Researcher: The target is a toxin from Caedibacter taeniospiralis: MKFKYSEEKNSWLLEQRGIGFAEMITEIEKGNIIDIVMHTNQTRYPHQRVMRILCLGTVYCVPYVKETEDVFFLKTLYPSRKATKEYLRQLKEE

The starting antibody Fv is: VH: EVQLLESGGGLVQPGGSLRLSCAASGFTFRSYGMSWVRQAPGKGLEWVSAIGPNSYFIYYADSVKGRFTISRDNSKNTLYLQMNSLRAEDTAVYYCAKYLFLLDYWGQGTLVTVSS VL: DIQMTQSPSSLSASVGDRVTITCRASQSINDYLNWYQQKPGKAPKLLIYAASKLRSGVPSRFSGSGSGTDFTLTISSLQPEDFATYYCQQDYNFKSLTFGQGTKVEIK

This is the structural model for those sequences.
Amino acid sequence: MKFKYSEEKNSWLLEQRGIGFAEMITEIEKGNIIDIVMHTNQTRYPHQRVMRILCLGTVYCVPYVKETEDVFFLKTLYPSRKATKEYLRQLKEE
Amino acid sequence: EVQLLESGGGLVQPGGSLRLSCAASGFTFRSYGMSWVRQAPGKGLEWVSAIGPNSYFIYYADSVKGRFTISRDNSKNTLYLQMNSLRAEDTAVYYCAKYLFLLDYWGQGTLVTVSS
Amino acid sequence: DIQMTQSPSSLSASVGDRVTITCRASQSINDYLNWYQQKPGKAPKLLIYAASKLRSGVPSRFSGSGSGTDFTLTISSLQPEDFATYYCQQDYNFKSLTFGQGTKVEIK
């Protein structure tokens, strides 16, 4: 599993959100993918799925596209308050 | 090179149980989801179950819900399928497959026969 | 619950023939369709993903097309090693994968 991303986007994420693709890749390689869902805007992004990644107690959404069977381009990342709450709720019900 | 090796198949009576194992090598097991797919003799492929890398998600086909349990042990690089309340229609070759984005690598399969 | 229907169920062809297999989904699955080849006694092998992208190492005589509900696998010039059963499979619904019933390609 190999990952690519825009270096410009990564710099923007680090500056604006304090977290970048390297942190997501680290968590993916640790197996901290809690869900994979369809991109909500399939009209605009018909080929994109979204990985939901657990990182330091927060669930991040990471839209991606498959460039090859083994190479994945990460588009962006953003935290999801709703997904974080749902994940924590499911842990308590266990 | 990715290798997946199923075991635990055999002959069992209806209502019985079996536990299948799949030993994985050649990739970072904990980074990938895994799946079971079965094929009845002379028939097509049927997806059975999938599990996420650290078991955060688990899904089953309706035909096996409540009877089969998928699990994994990342310290042993092993996938499991506990099959309970077996029926004749569960007779199939059971394949394990590497699954997170595609069912891209498959094992050789193990035969489960459910017969009186 | 997405049903995948392949056509034909079987066909007979000669080496060098152009072979076309179709797959229809019961609802739109965009391009979330994969094609597999299975030889007797062997596990399936992934050929095509995302409707039209060839897996690494798959010969260029294999091609896939379509989107939405109707998809096609084409073998431009059938080779002896291509006699096998072919399956389509949707992964639009990540929580419930489904396969077509298969198309057996036999020697004429």

Modeller: All structures and outcomes here are predictions from a structural model, plausible but unverified by experiment.

Researcher: Numbering each chain sequentially, with H: for heavy, L: for light and no prefix for the target, what does H:N54T in CDR-H2 do?

Modeller: It is predicted to impair binding. H:Asn54 hydrogen bonds to Asn32 and the backbone of Lys30 and Gly31, where a target helix ends. Threonine keeps only the Gly31 contacts, probably because its hydroxyl cannot span what the amide does.

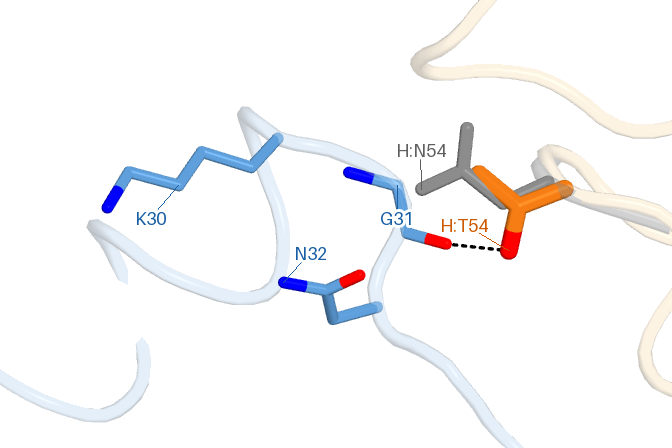
H:N54T beside Lys30, Gly31 and Asn32, with the old side chain gray, the new one orange and target residues blue. Throughout, dashed lines are the polar contacts of just the one model drawn; the text follows the consensus of the predictions, so the two can differ.

Researcher: What about H:P53Y next door?

Modeller: Predicted affinity falls sharply. H:Pro53 rests against Gly31, and with tyrosine the antibody has no reliable placement. The ring may be too large, or the loop may need proline's rigidity.

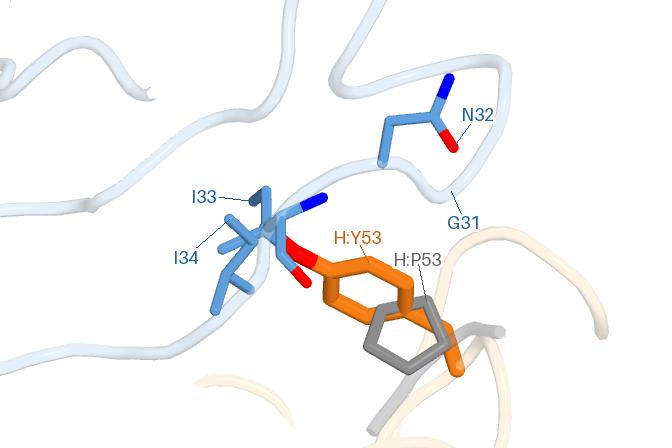
H:P53Y with the target's Gly31 through Ile34.

Researcher: And L:Y49H, in the framework?

Modeller: That is predicted to be damaging. Like the tyrosine, histidine lies against Thr68 and Glu69 and hydrogen bonds to the Glu69 backbone. It even adds Lys66, although H:Leu100 loses Ile36. These contacts do not clearly explain the decline.

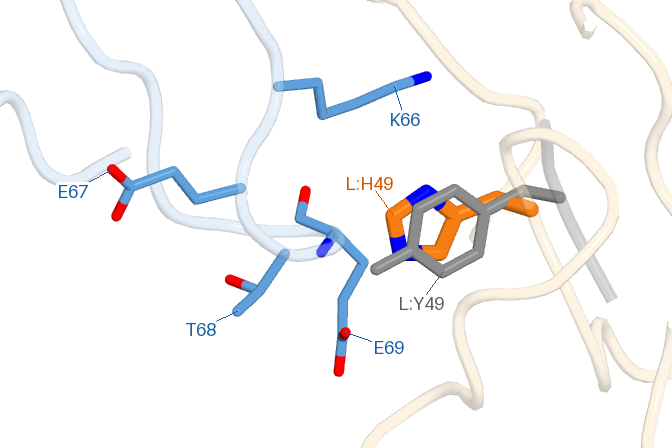
L:Y49H with the target's Lys66 through Glu69.

Researcher: How does H:Y32D in CDR-H1 fare?

Modeller: It is predicted to improve binding, and this variant becomes the current lead. H:Tyr32 packs against Met1 and hydrogen bonds to its backbone, whereas aspartate only grazes it. Nearby, H:Arg30 replaces H:Ser31 in bonding to the Glu29 backbone and H:Phe57 gains Ile34, while contacts with Asn32 and Ile33 are lost. With such mixed changes, the source of the gain is unclear.

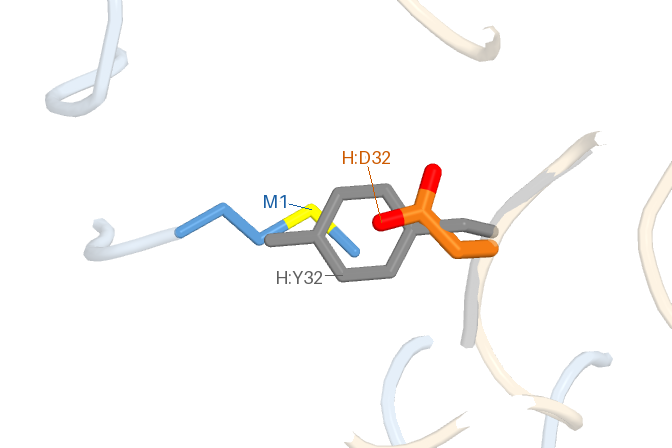
H:Y32D beside the target's Met1.

Researcher: With that carried forward, what does H:S31F do?

Modeller: Predicted affinity drops steeply. Serine and phenylalanine both lie against Glu29, so the ring gains no new partner. A large hydrophobic group may be poorly suited to this acidic spot on the helix.

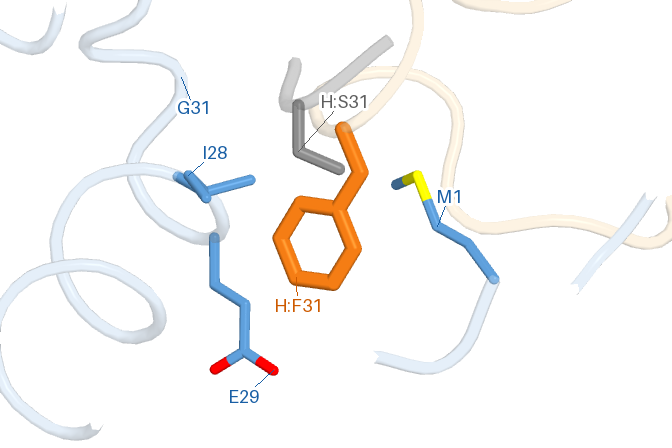
H:S31F with Met1, Ile28, Glu29 and Gly31 of the target.

Researcher: What if H:F57V, H:F101W and L:Y32R come together?

Modeller: The combination is predicted to be severely damaging, and no dependable pose remains. In the current lead, H:Phe57 covers Ile34 and Asp35, H:Phe101 in CDR-H3 sits among Met1, Ile36, Met51, Tyr64 and Phe72, and L:Tyr32 in CDR-L1 meets Met38 and Arg49. An arginine beside Arg49 could be repelled, but no edit can be singled out.

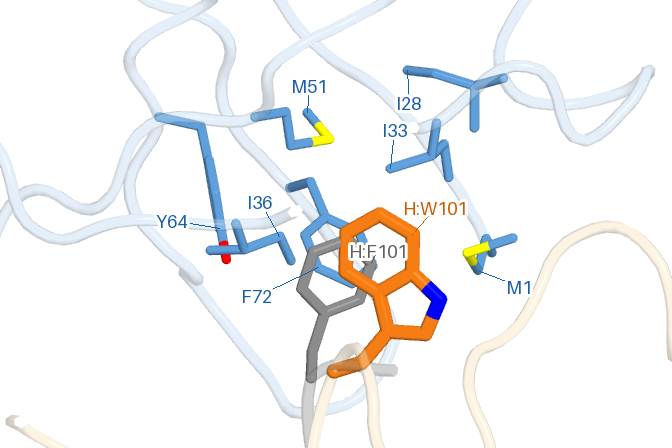
H:F101W with target residues including Ile36, Met51, Tyr64 and Phe72.

Researcher: And H:P53V with L:Y32G and L:N93Y?

Modeller: They are predicted to impair binding greatly, leaving the complex unsettled. The edits replace the proline against Gly31 and strip away the ring against Met38 and Arg49, while L:Asn93 in CDR-L3 has no stable contact to lose. Valine and glycine could both loosen their loops, though their effects are not separated.

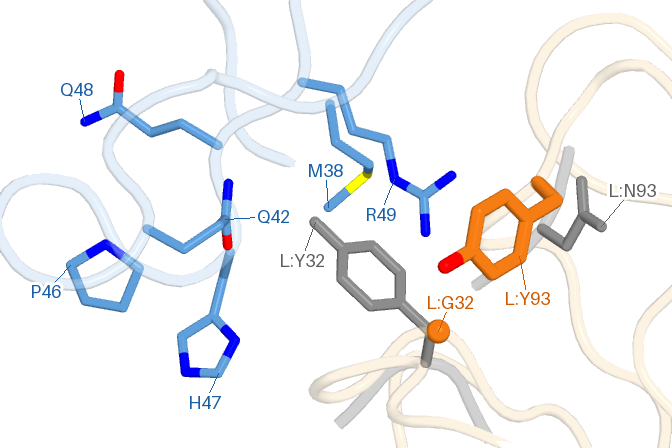
L:Y32G and L:N93Y with target residues including Met38, His47 and Arg49.

Researcher: Back in CDR-H2, how does H:N54W compare?

Modeller: Predicted affinity falls a long way. Tryptophan still touches Gly31 and bonds to the Lys30 backbone, but the hydrogen bond to Gly31 disappears, as does the one from H:Arg30 to Glu29. Taken with threonine, this suggests that asparagine's compact amide particularly suits these exposed backbone groups.

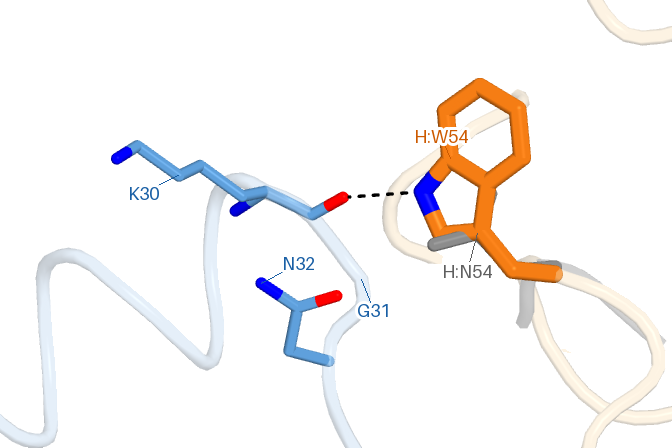
H:N54W beside the target's Lys30, Gly31 and Asn32.

Researcher: What happens with L:F94E in CDR-L3?

Modeller: It is predicted to be tolerated, with essentially no change, and the current lead keeps phenylalanine. The ring leans on Ile36 and Arg49, while glutamate merely brushes them and Val37. That packing apparently contributes little.

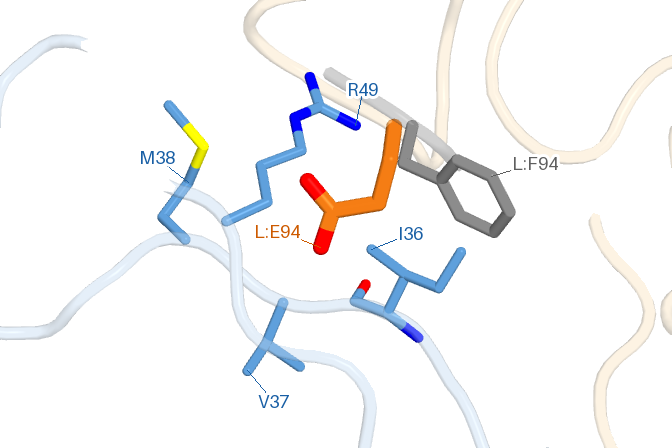
L:F94E with Ile36, Val37, Met38 and Arg49 of the target.

Researcher: And L:D91A in the same loop?

Modeller: This edit is predicted to be highly damaging, with no convincing bound arrangement. L:Asp91 hydrogen bonds to Arg49 through its own backbone, which alanine could also do. However, the aspartate forms a salt bridge with Arg49 in the starting design, so losing its charge is a plausible cause.

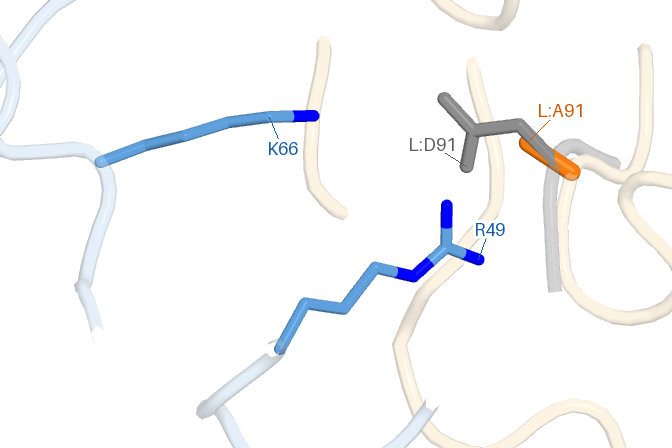
L:D91A, overlaid on the earlier design's pose, with the target's Arg49 and Lys66.

Researcher: What about H:P53S, H:L100D and L:N30H together?

Modeller: Predicted affinity plunges, and the pose becomes uncertain. The original residues respectively touch Gly31, pack against Met1 and Ile36, and hydrogen bond to Gln42. Putting a charge against that hydrophobic pair is probably costly, but the other edits may share the blame.

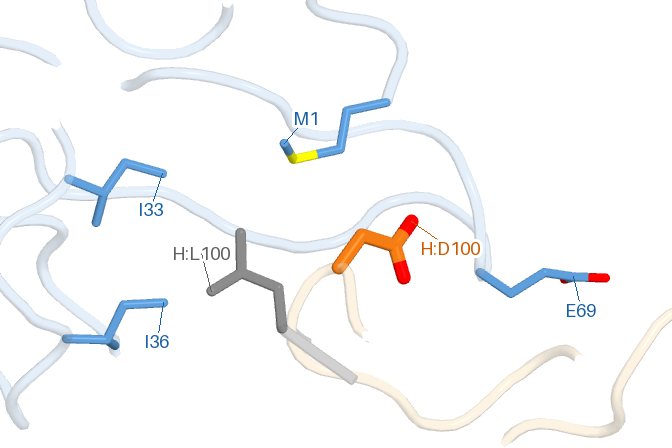
H:L100D with the target's Met1, Ile33, Ile36 and Glu69.

Researcher: How does H:F101D in CDR-H3 turn out?

Modeller: It is predicted to be strongly advantageous and joins the current lead. Phenylalanine packs into the hydrophobic patch and bonds to Lys66 only through its backbone. Aspartate gives up Met1, Ile36 and Met51, but forms a salt bridge with Lys66, a hydrogen bond to Tyr64 and a backbone hydrogen bond to Arg49, while still touching Phe72. H:Leu100 also gains Ile33 and Phe72. The likely lesson is that this position rewards pairing with the patch's polar rim, while its neighbour covers the nonpolar part.

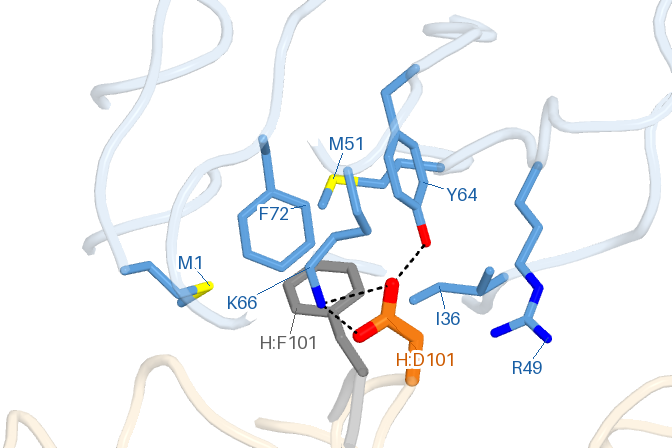
H:F101D with target residues including Arg49, Tyr64, Lys66 and Phe72.

Researcher: Then what does H:L100F do to that neighbour?

Modeller: It is predicted to impair binding. Phenylalanine keeps leucine's contacts with Met1, Ile33, Ile36 and Phe72 and adds Met51, but H:Arg30 loses its bond to the Glu29 backbone. In these surroundings, the larger ring may be awkward to accommodate.

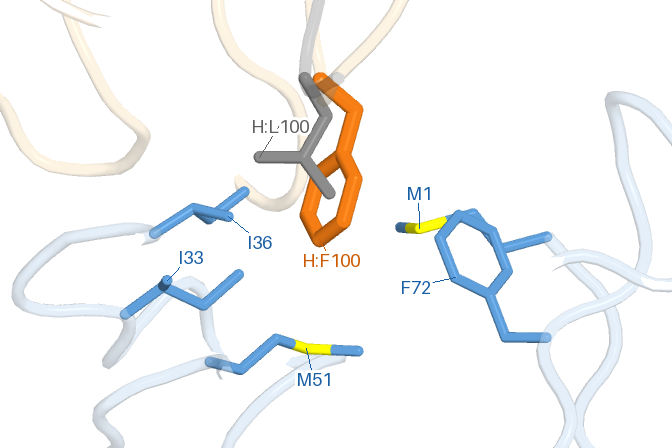
H:L100F among the target's Met1, Ile33, Ile36, Met51 and Phe72.

Researcher: And H:D101F with H:L102T and L:Y32D?

Modeller: Predicted affinity falls drastically, and no trustworthy pose emerges. The variant removes the Lys66 salt bridge, the leucine against Glu69, and the tyrosine that meets Met38, Arg49 and the Pro46 backbone. Undoing H:F101D probably hurts, but earlier designs hold a pose with phenylalanine, so the other edits likely contribute.

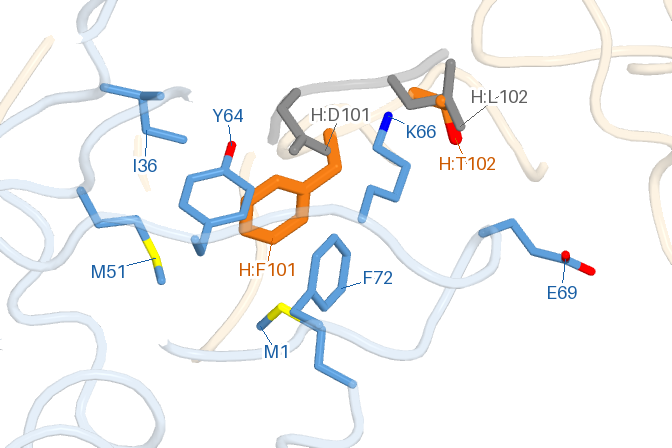
H:D101F and H:L102T with target residues including Tyr64, Lys66 and Glu69.

Researcher: What about H:L100F alongside L:Y49R and L:D91N?

Modeller: That set is predicted to be damaging. H:Phe100 again adds Met51. L:Arg49 bonds to the backbone of Lys66 and Glu67 instead of Glu69, and L:Asn91 keeps its backbone bond to the target's Arg49 but loses the salt bridge. L:Arg55 gains a salt bridge with Glu69, while H:Asp101 loses Arg49 and Phe72. Weaker pairing with Arg49 would fit the alanine result, but is not isolated here.

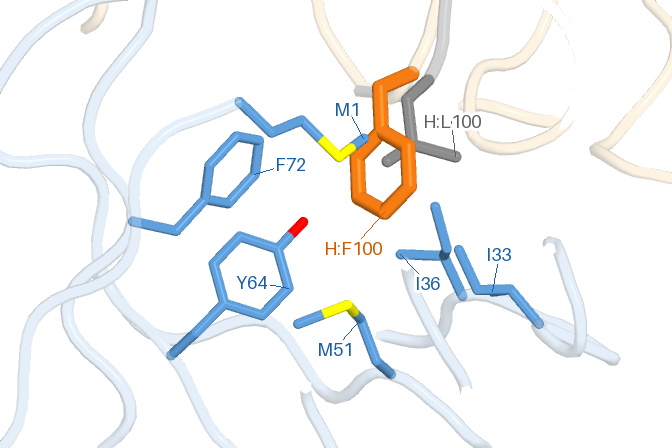
H:L100F with target residues including Ile36, Met51, Tyr64 and Phe72.

Researcher: And H:L100F alongside H:Y99F and L:Y32T?

Modeller: This set is predicted to improve binding, and the current lead takes on all three. H:Phe100 now reaches Ile28 as well as Met51. Neither residue at H:99 makes a lasting target contact, and L:Thr32 keeps Met38 while releasing Arg49 and Pro46. Elsewhere, H:Ser31 and H:Asn54 regain hydrogen bonds to Glu29 and Asn32, and H:Tyr56 meets Leu54, though a few other contacts lapse. Since H:L100F alone is unfavorable, one or both companions must matter, perhaps by letting the ring settle differently.

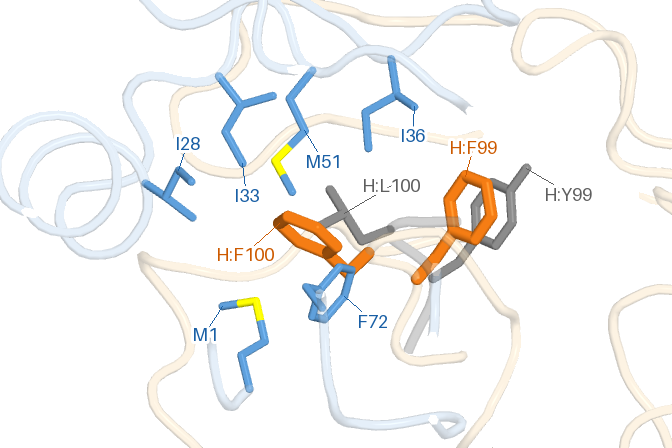
H:L100F and H:Y99F with target residues including Ile28, Ile33, Met51 and Phe72.

Researcher: What do H:S31D, H:D101N and L:D31N do together?

Modeller: They are predicted to impair binding severely. H:Asp31 loses serine's backbone hydrogen bond with Glu29 and sets one acid beside another. H:Asn101 still bonds to Tyr64 but cannot form the Lys66 salt bridge, while L:Asn31 preserves the His47 contacts. H:Phe100 also loses Ile28 and Ile36. Both heavy-chain charge changes are plausible causes, and this variant cannot distinguish them.

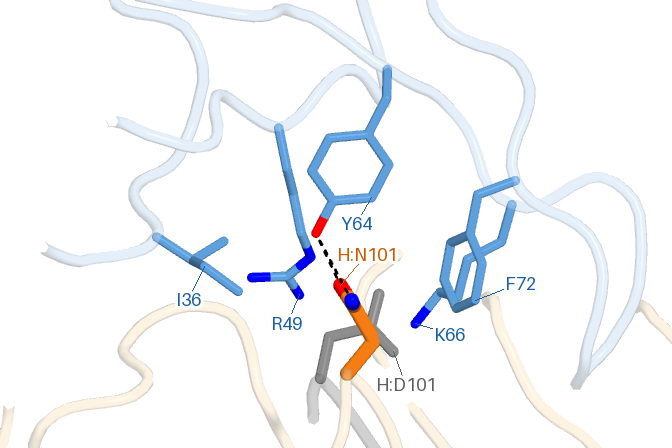
H:D101N with the target's Ile36, Arg49, Tyr64, Lys66 and Phe72.

Researcher: Which design comes out best overall?

Modeller: The one carrying H:Y32D, H:Y99F, H:L100F, H:F101D and L:Y32T, with a confidently modelled interface and predicted affinity far above the start: VH: EVQLLESGGGLVQPGGSLRLSCAASGFTFRSDGMSWVRQAPGKGLEWVSAIGPNSYFIYYADSVKGRFTISRDNSKNTLYLQMNSLRAEDTAVYYCAKFFDLLDYWGQGTLVTVSS VL: DIQMTQSPSSLSASVGDRVTITCRASQSINDTLNWYQQKPGKAPKLLIYAASKLRSGVPSRFSGSGSGTDFTLTISSLQPEDFATYYCQQDYNFKSLTFGQGTKVEIK

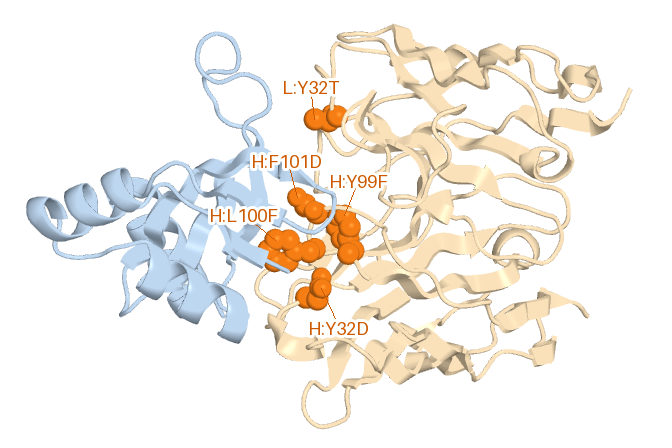
The final complex, with the target pale blue, the binder pale orange and side chains that differ from the start as orange spheres.

Researcher: So what does this target want from a binder?

Modeller: The predictions favor a hydrophobic centre with acidic partners for the basic residues beside it. H:100 should cover the patch around Ile33, Ile36, Met51 and Phe72, using leucine, or phenylalanine when accompanied by H:Y99F and L:Y32T. Aspartate is favored at H:101, facing Lys66 and Tyr64, and at L:91, facing Arg49.

Along Glu29 to Asn32, they favor compact residues: serine at H:31, proline at H:53 and asparagine at H:54. Tyrosine suits L:49 against Thr68 and Glu69, aspartate is preferred to tyrosine at H:32, and L:94 can spare its ring. The changes to avoid are bulky aromatics at H:31, H:53 or H:54, removal of the acids facing Lys66 and Arg49, and probably a charge at H:100.